A tyrosine on a loop stands out in the binding site on FliS, a flagellar protein from the Bacteroidota/Chlorobiota group. The rest of the site is mostly helical, mixing hydrophobic and charged side chains, and a 92-residue minibinder meets it chiefly through its own helices 4 and 5. All structures and binding effects described here are computed, with nothing measured in a laboratory.

The target sequence: MYALRQQSADSDVAVMPSPVQTAATNRYRKEDSINLTPVQVIGRLYDVAILAIKKDDQDLARRAINELISALNFEYQEVSLGLFRLYDYCKTCLREGKKDEALNVLTELRGAWAEAFKL

The starting binder: MSAEELLEKLAKAKSAKEFRKIKKKITKKQFEEIAKYVKKKVSKKKLPKKFDIVVEVFMTAIKILAKEPNLPDEIIRLIRVFIILVYKRLKQ

Predicted complex (target, then binder):
């Protein structure tokens, strides 16, 4: 899941006490320099991982995949575990030099994710 | 409606709300028929080995849909990821 913890989701008007954002949003903003919704963050992470694989940047690819893993919500473990297994398979493929397999999986996931989440 | 047609409707739903409307009309037996249809089609295709993971999750997702009357939107969308992956691969 990514459940997109949104958040009680109100655009609550409470004045923010500090310019510092939450740790979750700040981590992603620091890496991307873009203000994204949680759903858009996941889409961006797929894009980062895919581009990194194409450029043979294994460290960046692995970090992006790890962020996808960390975003999983295990409330419905059976389905989220499936995503984890696919992400873990991609990391194994990268470790074994099978970058085209990892790329294919992530590209298919990115496309299905966009359709399911309307990205 | 056939298992193939039901799978297509689920895969092409444009929102969690539309998906729920389709889900409500599908009986437990029909979900089992969708699962059987997919198993048959997958066994006839030469698919990458990693696709076994996708099919396993798809089968689990079908069981969840058949059993659970009310699922949160986020879970429906996550289940749809796997329905879309299977549907698109079977149409290739």
């Amino acid at each position: 899941m990514y459940a997109l913890r949104q958040q009680s989701a109100d655009s609550d008007v409470a004045v923010m006490p500090s310019p510092v954002q939450t740790a979750a949003t700040n981590r992603y903003r620091k890496e991307d320099s873009i203000n994204l919704t949680p759903v858009q963050v996941i889409g961006r992470l797929y894009d980062v991982a895919i581009l990194a694989i194409k450029k043979d940047d294994q460290d960046l690819a692995r970090r992006a995949i790890n962020e996808l893993i960390s975003a999983l919500n295990f409330e419905y473990q059976e389905v989220s575990l499936g995503l984890f297994r696919l992400y873990d398979y991609c990391k194994t493929c990268l470790r074994e030099g099978k970058k085209d397999e990892a790329l294919n999986v992530l590209t298919e996931l990115r496309g299905a994710w966009a359709e399911a989440f309307k990205l | 409606m056939s298992a193939e047609e039901l799978l297509e409707k689920l895969a092409k739903a444009k929102s969690a709300k539309e998906f729920r409307k389709i889900k409500k009309k599908i009986t437990k037996k029909q979900f089992e028929e969708i699962a059987k249809y997919v198993k048959k089609k997958v066994s006839k295709k030469k698919l990458p080995k990693k696709f076994d993971i996708v099919v396993e999750v798809f089968m689990t997702a079908i069981k969840i849909l058949a059993k659970e009357p009310n699922l949160p939107d986020e879970i429906i969308r996550l289940i749809r990821v796997f329905i879309i992956l299977v549907y698109k691969r079977l149409k290739q």

Each variant is a binder mutation made on the current lead and compared with it, beginning with the starting design.

Is L78F predicted to harm or help the complex? It harms it. In helix 5, the binder's Leu78 rests on the target's Val79 and Leu83. Phenylalanine keeps both and adds Trp113 and Phe117, but the binder's Val57, Leu71 and Val81 each lose a contact, while its Phe82 gains the target's Gly82. The ring may disturb the surrounding fit.

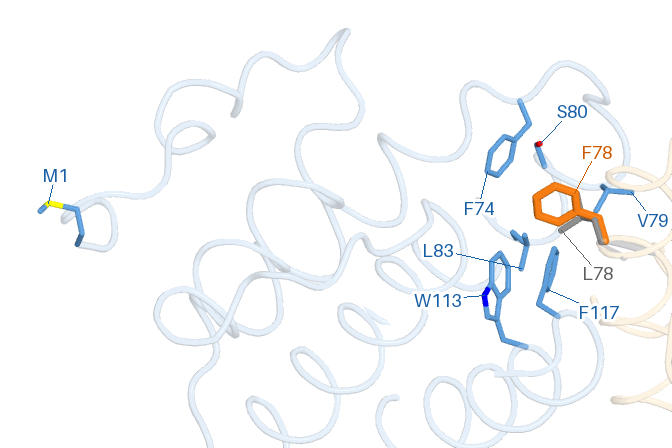
L78F, with the old side chain in gray, the new one in orange, and target residues including Val79, Leu83, Trp113 and Phe117 in blue. Only one of the repeated predictions is pictured each time, with dashes for its possible hydrogen bonds; the description keeps to bonds found in a majority of the models.

Would leaving out I75M mean missing a better binder? Yes, it is predicted to bind better, and it becomes the current lead. The binder's Ile75, in helix 5, touches the target's loop residue Tyr76, and methionine reaches Val79 as well. A longer, more flexible side chain may settle more easily here.

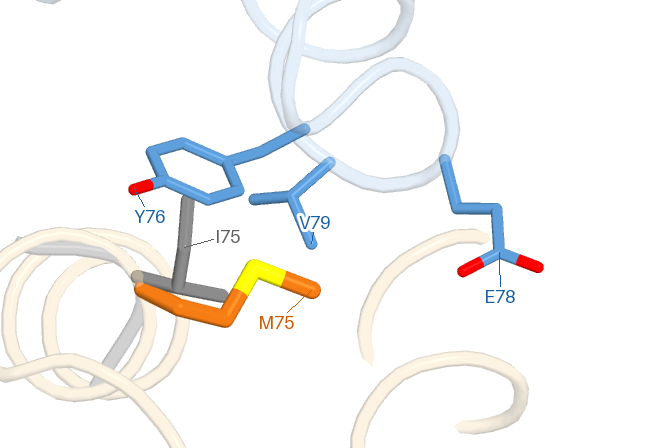
I75M beside the target's Tyr76, Glu78 and Val79.

Is I84R expected to enhance or reduce affinity? It is expected to reduce it sharply. The binder's Ile84, in helix 5, lies against the target's Ala112, Glu115 and Ala116, whereas the arginine variant cannot be placed reliably. A patch built on two small alanines probably accommodates a long, charged side chain poorly.

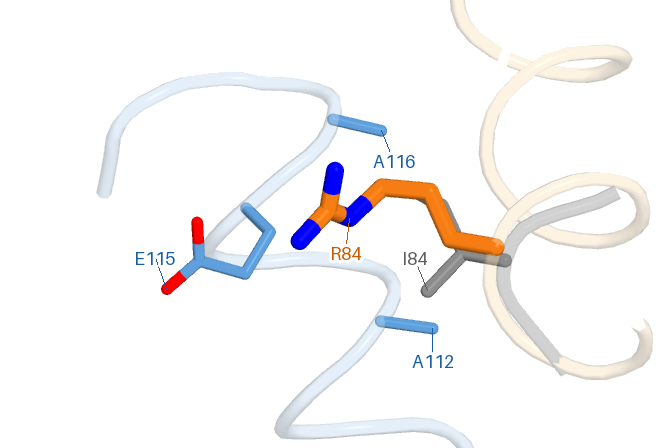
I84R with the target's Ala112, Glu115 and Ala116.

Does M75A show higher predicted affinity than the current lead? No, it is diminished. Alanine still touches the target's Tyr76 but gives up methionine's contact with Val79. A lone methyl group likely covers too little of the tyrosine's surroundings, and methionine stays.

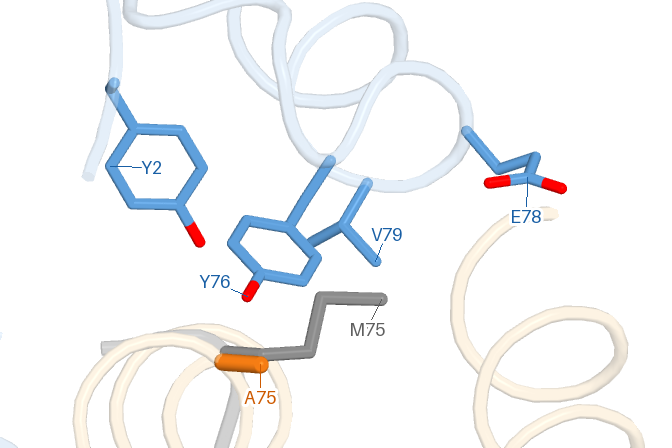
M75A near the target's Tyr76 and Val79.

What is the computed verdict on R80N? There is no real change in binding. The binder's Arg80, in helix 5, leans on the target's Ala116 and hydrogen-bonds to the backbone of Glu115 and Ala116. Asparagine retains only the packing, which suggests those hydrogen bonds add little.

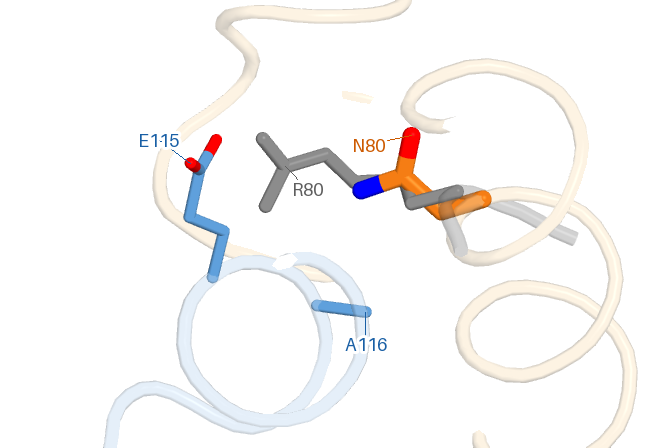
R80N next to the target's Glu115 and Ala116.

Is R77H harmful or helpful to the modelled complex? It is roughly neutral. The binder's Arg77, also in helix 5, contacts the target's Ala116 and Phe117. Histidine stays against Phe117 and hydrogen-bonds to the Ala116 backbone, apparently an even exchange.

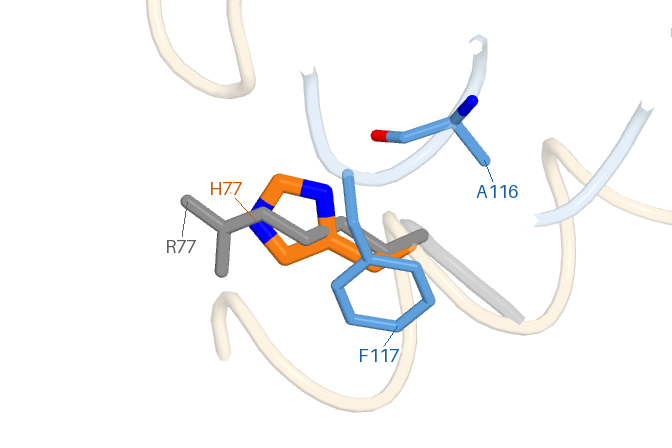
R77H with the target's Ala116 and Phe117.

Would dropping E56R mean passing over a better binder? No, predicted binding declines steeply. In helix 4, the binder's Glu56 forms a salt bridge with the target's Arg85, while arginine finds no lasting partner. The mutation removes an attraction and brings like charges together, and both may contribute.

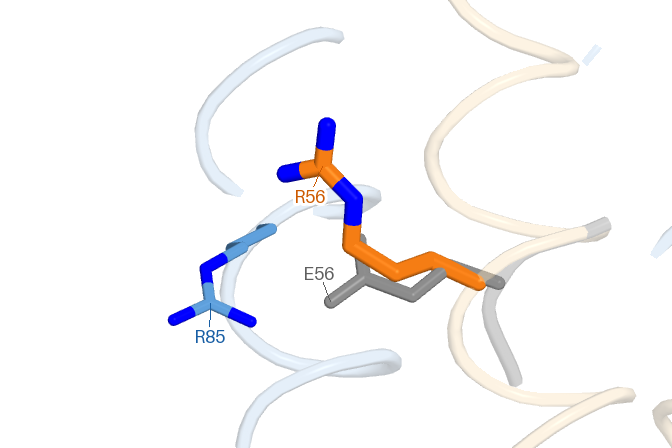
E56R opposite the target's Arg85.

Should E74L be expected to raise or lower affinity? It is expected to do neither. The binder's Glu74, in helix 5, hydrogen-bonds to the target's Asn73 and touches Tyr76. Leucine keeps Tyr76 and trades the hydrogen bond for contact with Phe117, while the binder's Arg77 gains a hydrogen bond to the target's Ala116 backbone. These changes seem to balance.

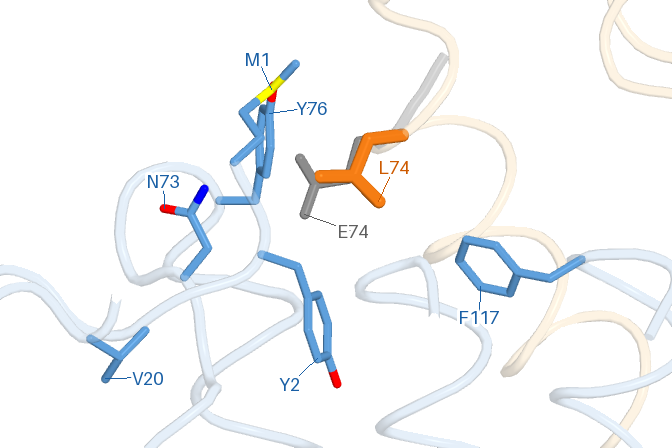
E74L among the target's Asn73, Tyr76 and Phe117.

Does I53W improve on the current lead's predicted affinity? No, it falls far short. The binder's Ile53, in helix 4, sits against the target's Arg85 and Leu86. Tryptophan keeps Arg85 but exchanges Leu86 for Tyr89. The binder's Phe82 also loses the target's Leu86, and its Pro72 loses Tyr76, suggesting that the bulky ring unsettles packing well beyond its own position.

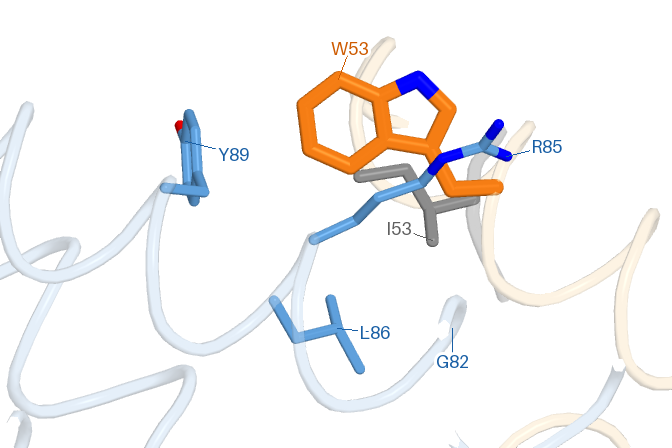
I53W with the target's Arg85, Leu86 and Tyr89.

How do the predictions judge I79T? Unfavorably, with weaker binding. The binder's Ile79, in helix 5, only grazes the target's Val79, and threonine makes no consistent contact. So small a loss hardly explains the result, though threonine, more polar and less suited to a helix, may support the binder's own structure less well.

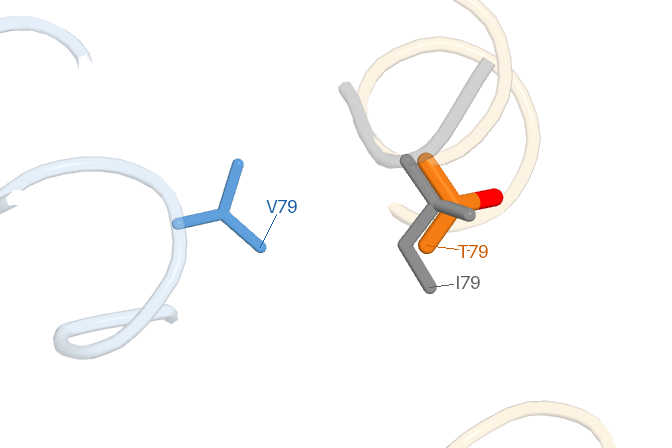
I79T near the target's Val79.

Does E74D harm or help the predicted complex? Neither; the effect is about neutral. Aspartate loses glutamate's hydrogen bond to the target's Asn73 and its contact with Tyr76, and just brushes Phe117. As with leucine, the glutamate's contacts appear dispensable.

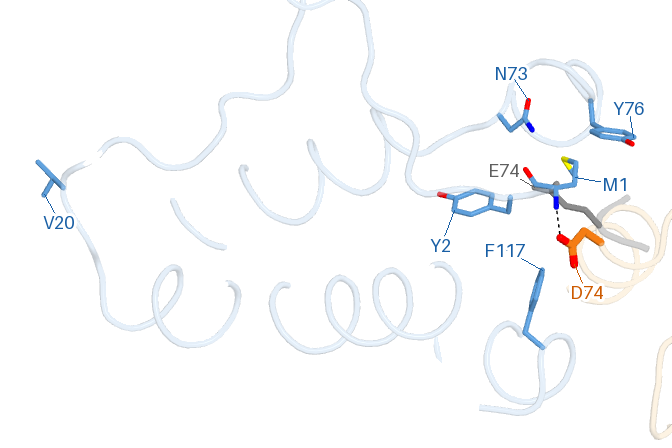
E74D among the target's Asn73, Tyr76 and Phe117.

Would skipping M75E mean overlooking a better binder? Yes, it binds better in the predictions and takes over as the current lead. Glutamate keeps the contact with the target's Tyr76 but loses Val79, so the contacts do not explain the gain. Methionine and glutamate both beat the residue they replace while alanine does not, so a long, flexible side chain may matter more than hydrophobicity.

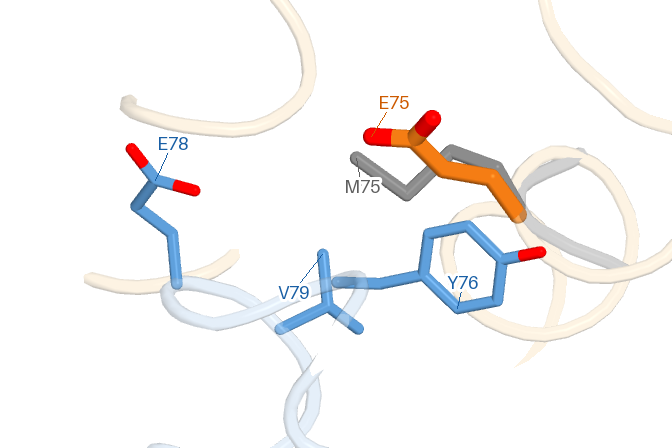
M75E beside the target's Tyr76, Glu78 and Val79.

Is I53E expected to strengthen or weaken binding? It is expected to weaken it. Glutamate gives up isoleucine's contact with the target's Leu86 and scarcely meets Arg85. The binder's Glu56 loses its salt bridge, and its Leu78 comes away from the target's Val79 and Phe117, although its Ile64 gains the target's Glu78. Together with the tryptophan result, this points to a need for a medium-sized hydrophobic residue.

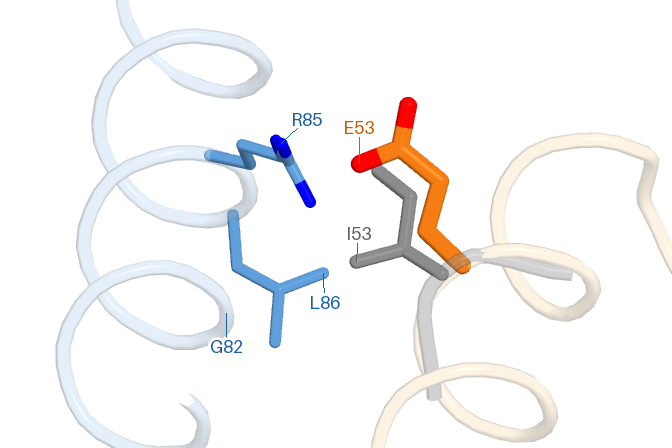
I53E with the target's Gly82, Arg85 and Leu86.

Does K50W have greater predicted affinity than the current lead? Yes, it is enhanced, and the mutation is carried forward. The binder's Lys50, in helix 4, contacts the target's Tyr89, Glu101 and Val105, forming a salt bridge with Glu101. Tryptophan forfeits the bridge but touches all three and adds Leu86 and Glu108. Its broad ring probably covers this partly hydrophobic surface well enough to outweigh the lost charge pair.

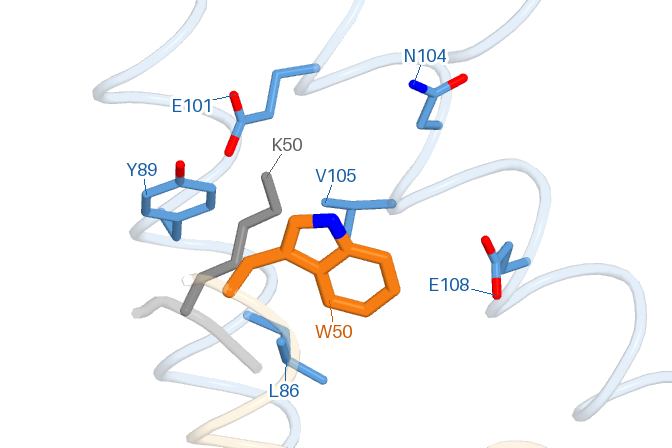
K50W with the target's Leu86, Tyr89, Glu101, Val105 and Glu108.

What verdict does the modelling give on L85M? Binding is essentially unchanged. The binder's Leu85, in helix 5, meets the target's Glu108 and Ala112, and methionine adds Leu109. The binder's Val81 gains the target's Ala112, but its Arg80 loses a hydrogen bond to the Glu115 backbone and its Phe82 loses Gly82. The two similarly sized hydrophobic residues seem interchangeable.

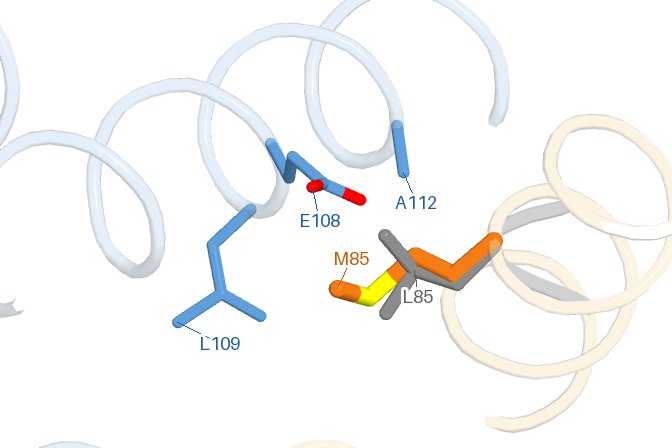
L85M against the target's Glu108, Leu109 and Ala112.

Is K14A predicted to hurt or help the complex? It does neither. The binder's Lys14 lies in a loop and hydrogen-bonds through its backbone to the target's Lys118. Alanine makes the same bond, which presumably explains why the side chain matters so little.

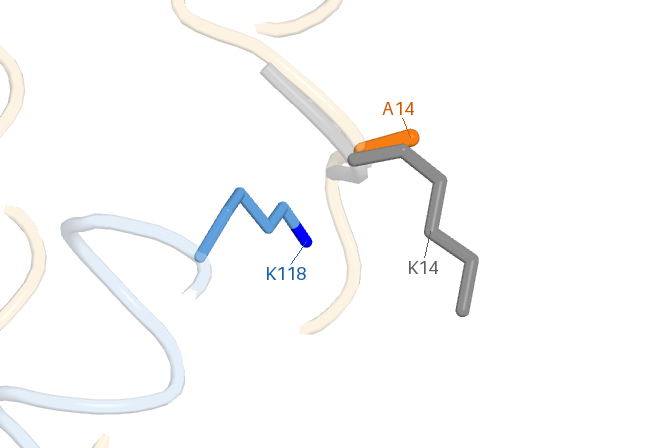
K14A next to the target's Lys118.

Would setting R89E aside mean losing a better binder? No, it is predicted to bind about the same. The binder's Arg89, late in helix 5, forms a salt bridge with the target's Glu108, and glutamate has no persistent contact. The pair may be exposed enough for water to screen its charges.

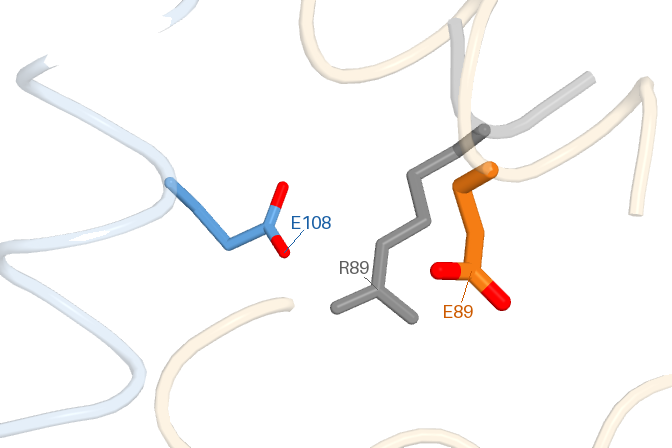
R89E near the target's Glu108.

Is A13K expected to increase or decrease affinity? It is expected to leave it about where it is. Neither alanine nor lysine at this binder loop position keeps in contact with the target, so the added charge seems to have nothing to act on.

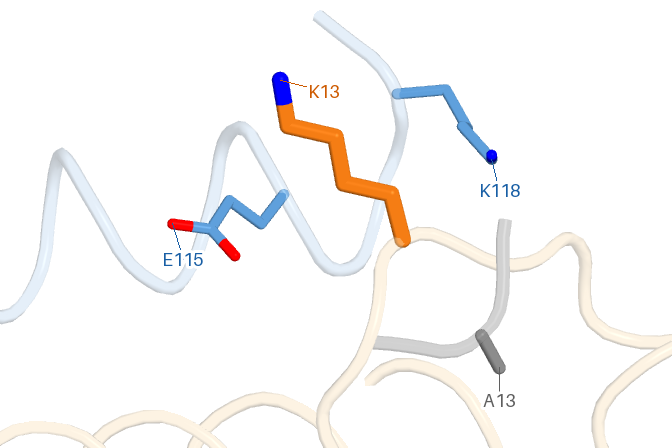
A13K near the target's Glu115 and Lys118, with the old binder laid onto the new pose.

Does K88D exceed the current lead in predicted affinity? No, the two are comparable. The binder's Lys88, late in helix 5, makes a salt bridge with the target's Glu115, and aspartate does not engage the target steadily. Like the neighboring bridge, this one appears to contribute little.

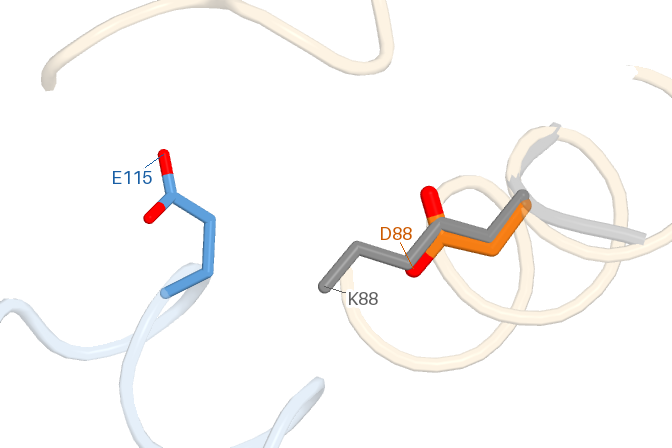
K88D near the target's Glu115.

The best design overall carries K50W and I75E, the latter reached by way of methionine. It is predicted to bind far better than the start, and its interface is modelled with confidence.

The final binder: MSAEELLEKLAKAKSAKEFRKIKKKITKKQFEEIAKYVKKKVSKKKLPKWFDIVVEVFMTAIKILAKEPNLPDEEIRLIRVFIILVYKRLKQ

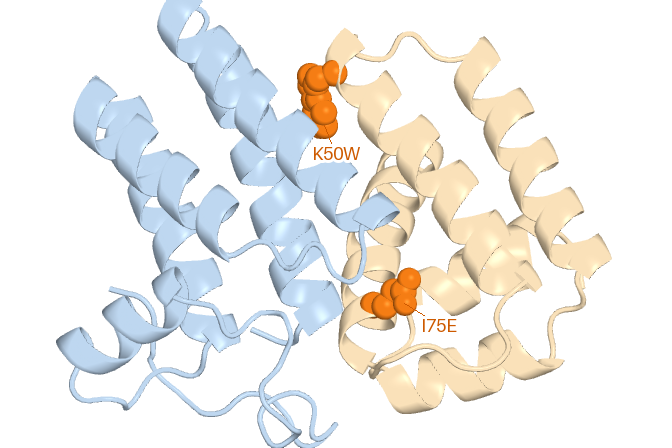
The whole final complex, with the target in pale blue, the binder in pale orange and the side chains that differ from the start as orange spheres.

On binder helix 4, the predictions favor a broad aromatic residue at position 50 over the target's Leu86, Tyr89 and Val105, a medium-sized hydrophobic residue at 53 against Leu86, and an acid at 56 facing Arg85. On helix 5, they favor a long, flexible side chain at 75 beside the target's Tyr76, with glutamate the best of those tried, and aliphatic residues at 78, 79 and 84. The binder's Val54, Val81 and Phe82 also pack into the interface but are untested. Binder positions 13, 14, 74, 77, 80, 85, 88 and 89 tolerate the single mutations tried, even where a hydrogen bond or salt bridge disappears.

The predictions weigh most heavily against arginine at 56 or 84 and tryptophan at 53. They also disfavor glutamate at 53, alanine at 75, phenylalanine at 78 and threonine at 79. Overall, they favor added bulk only where it leaves the neighboring packing intact.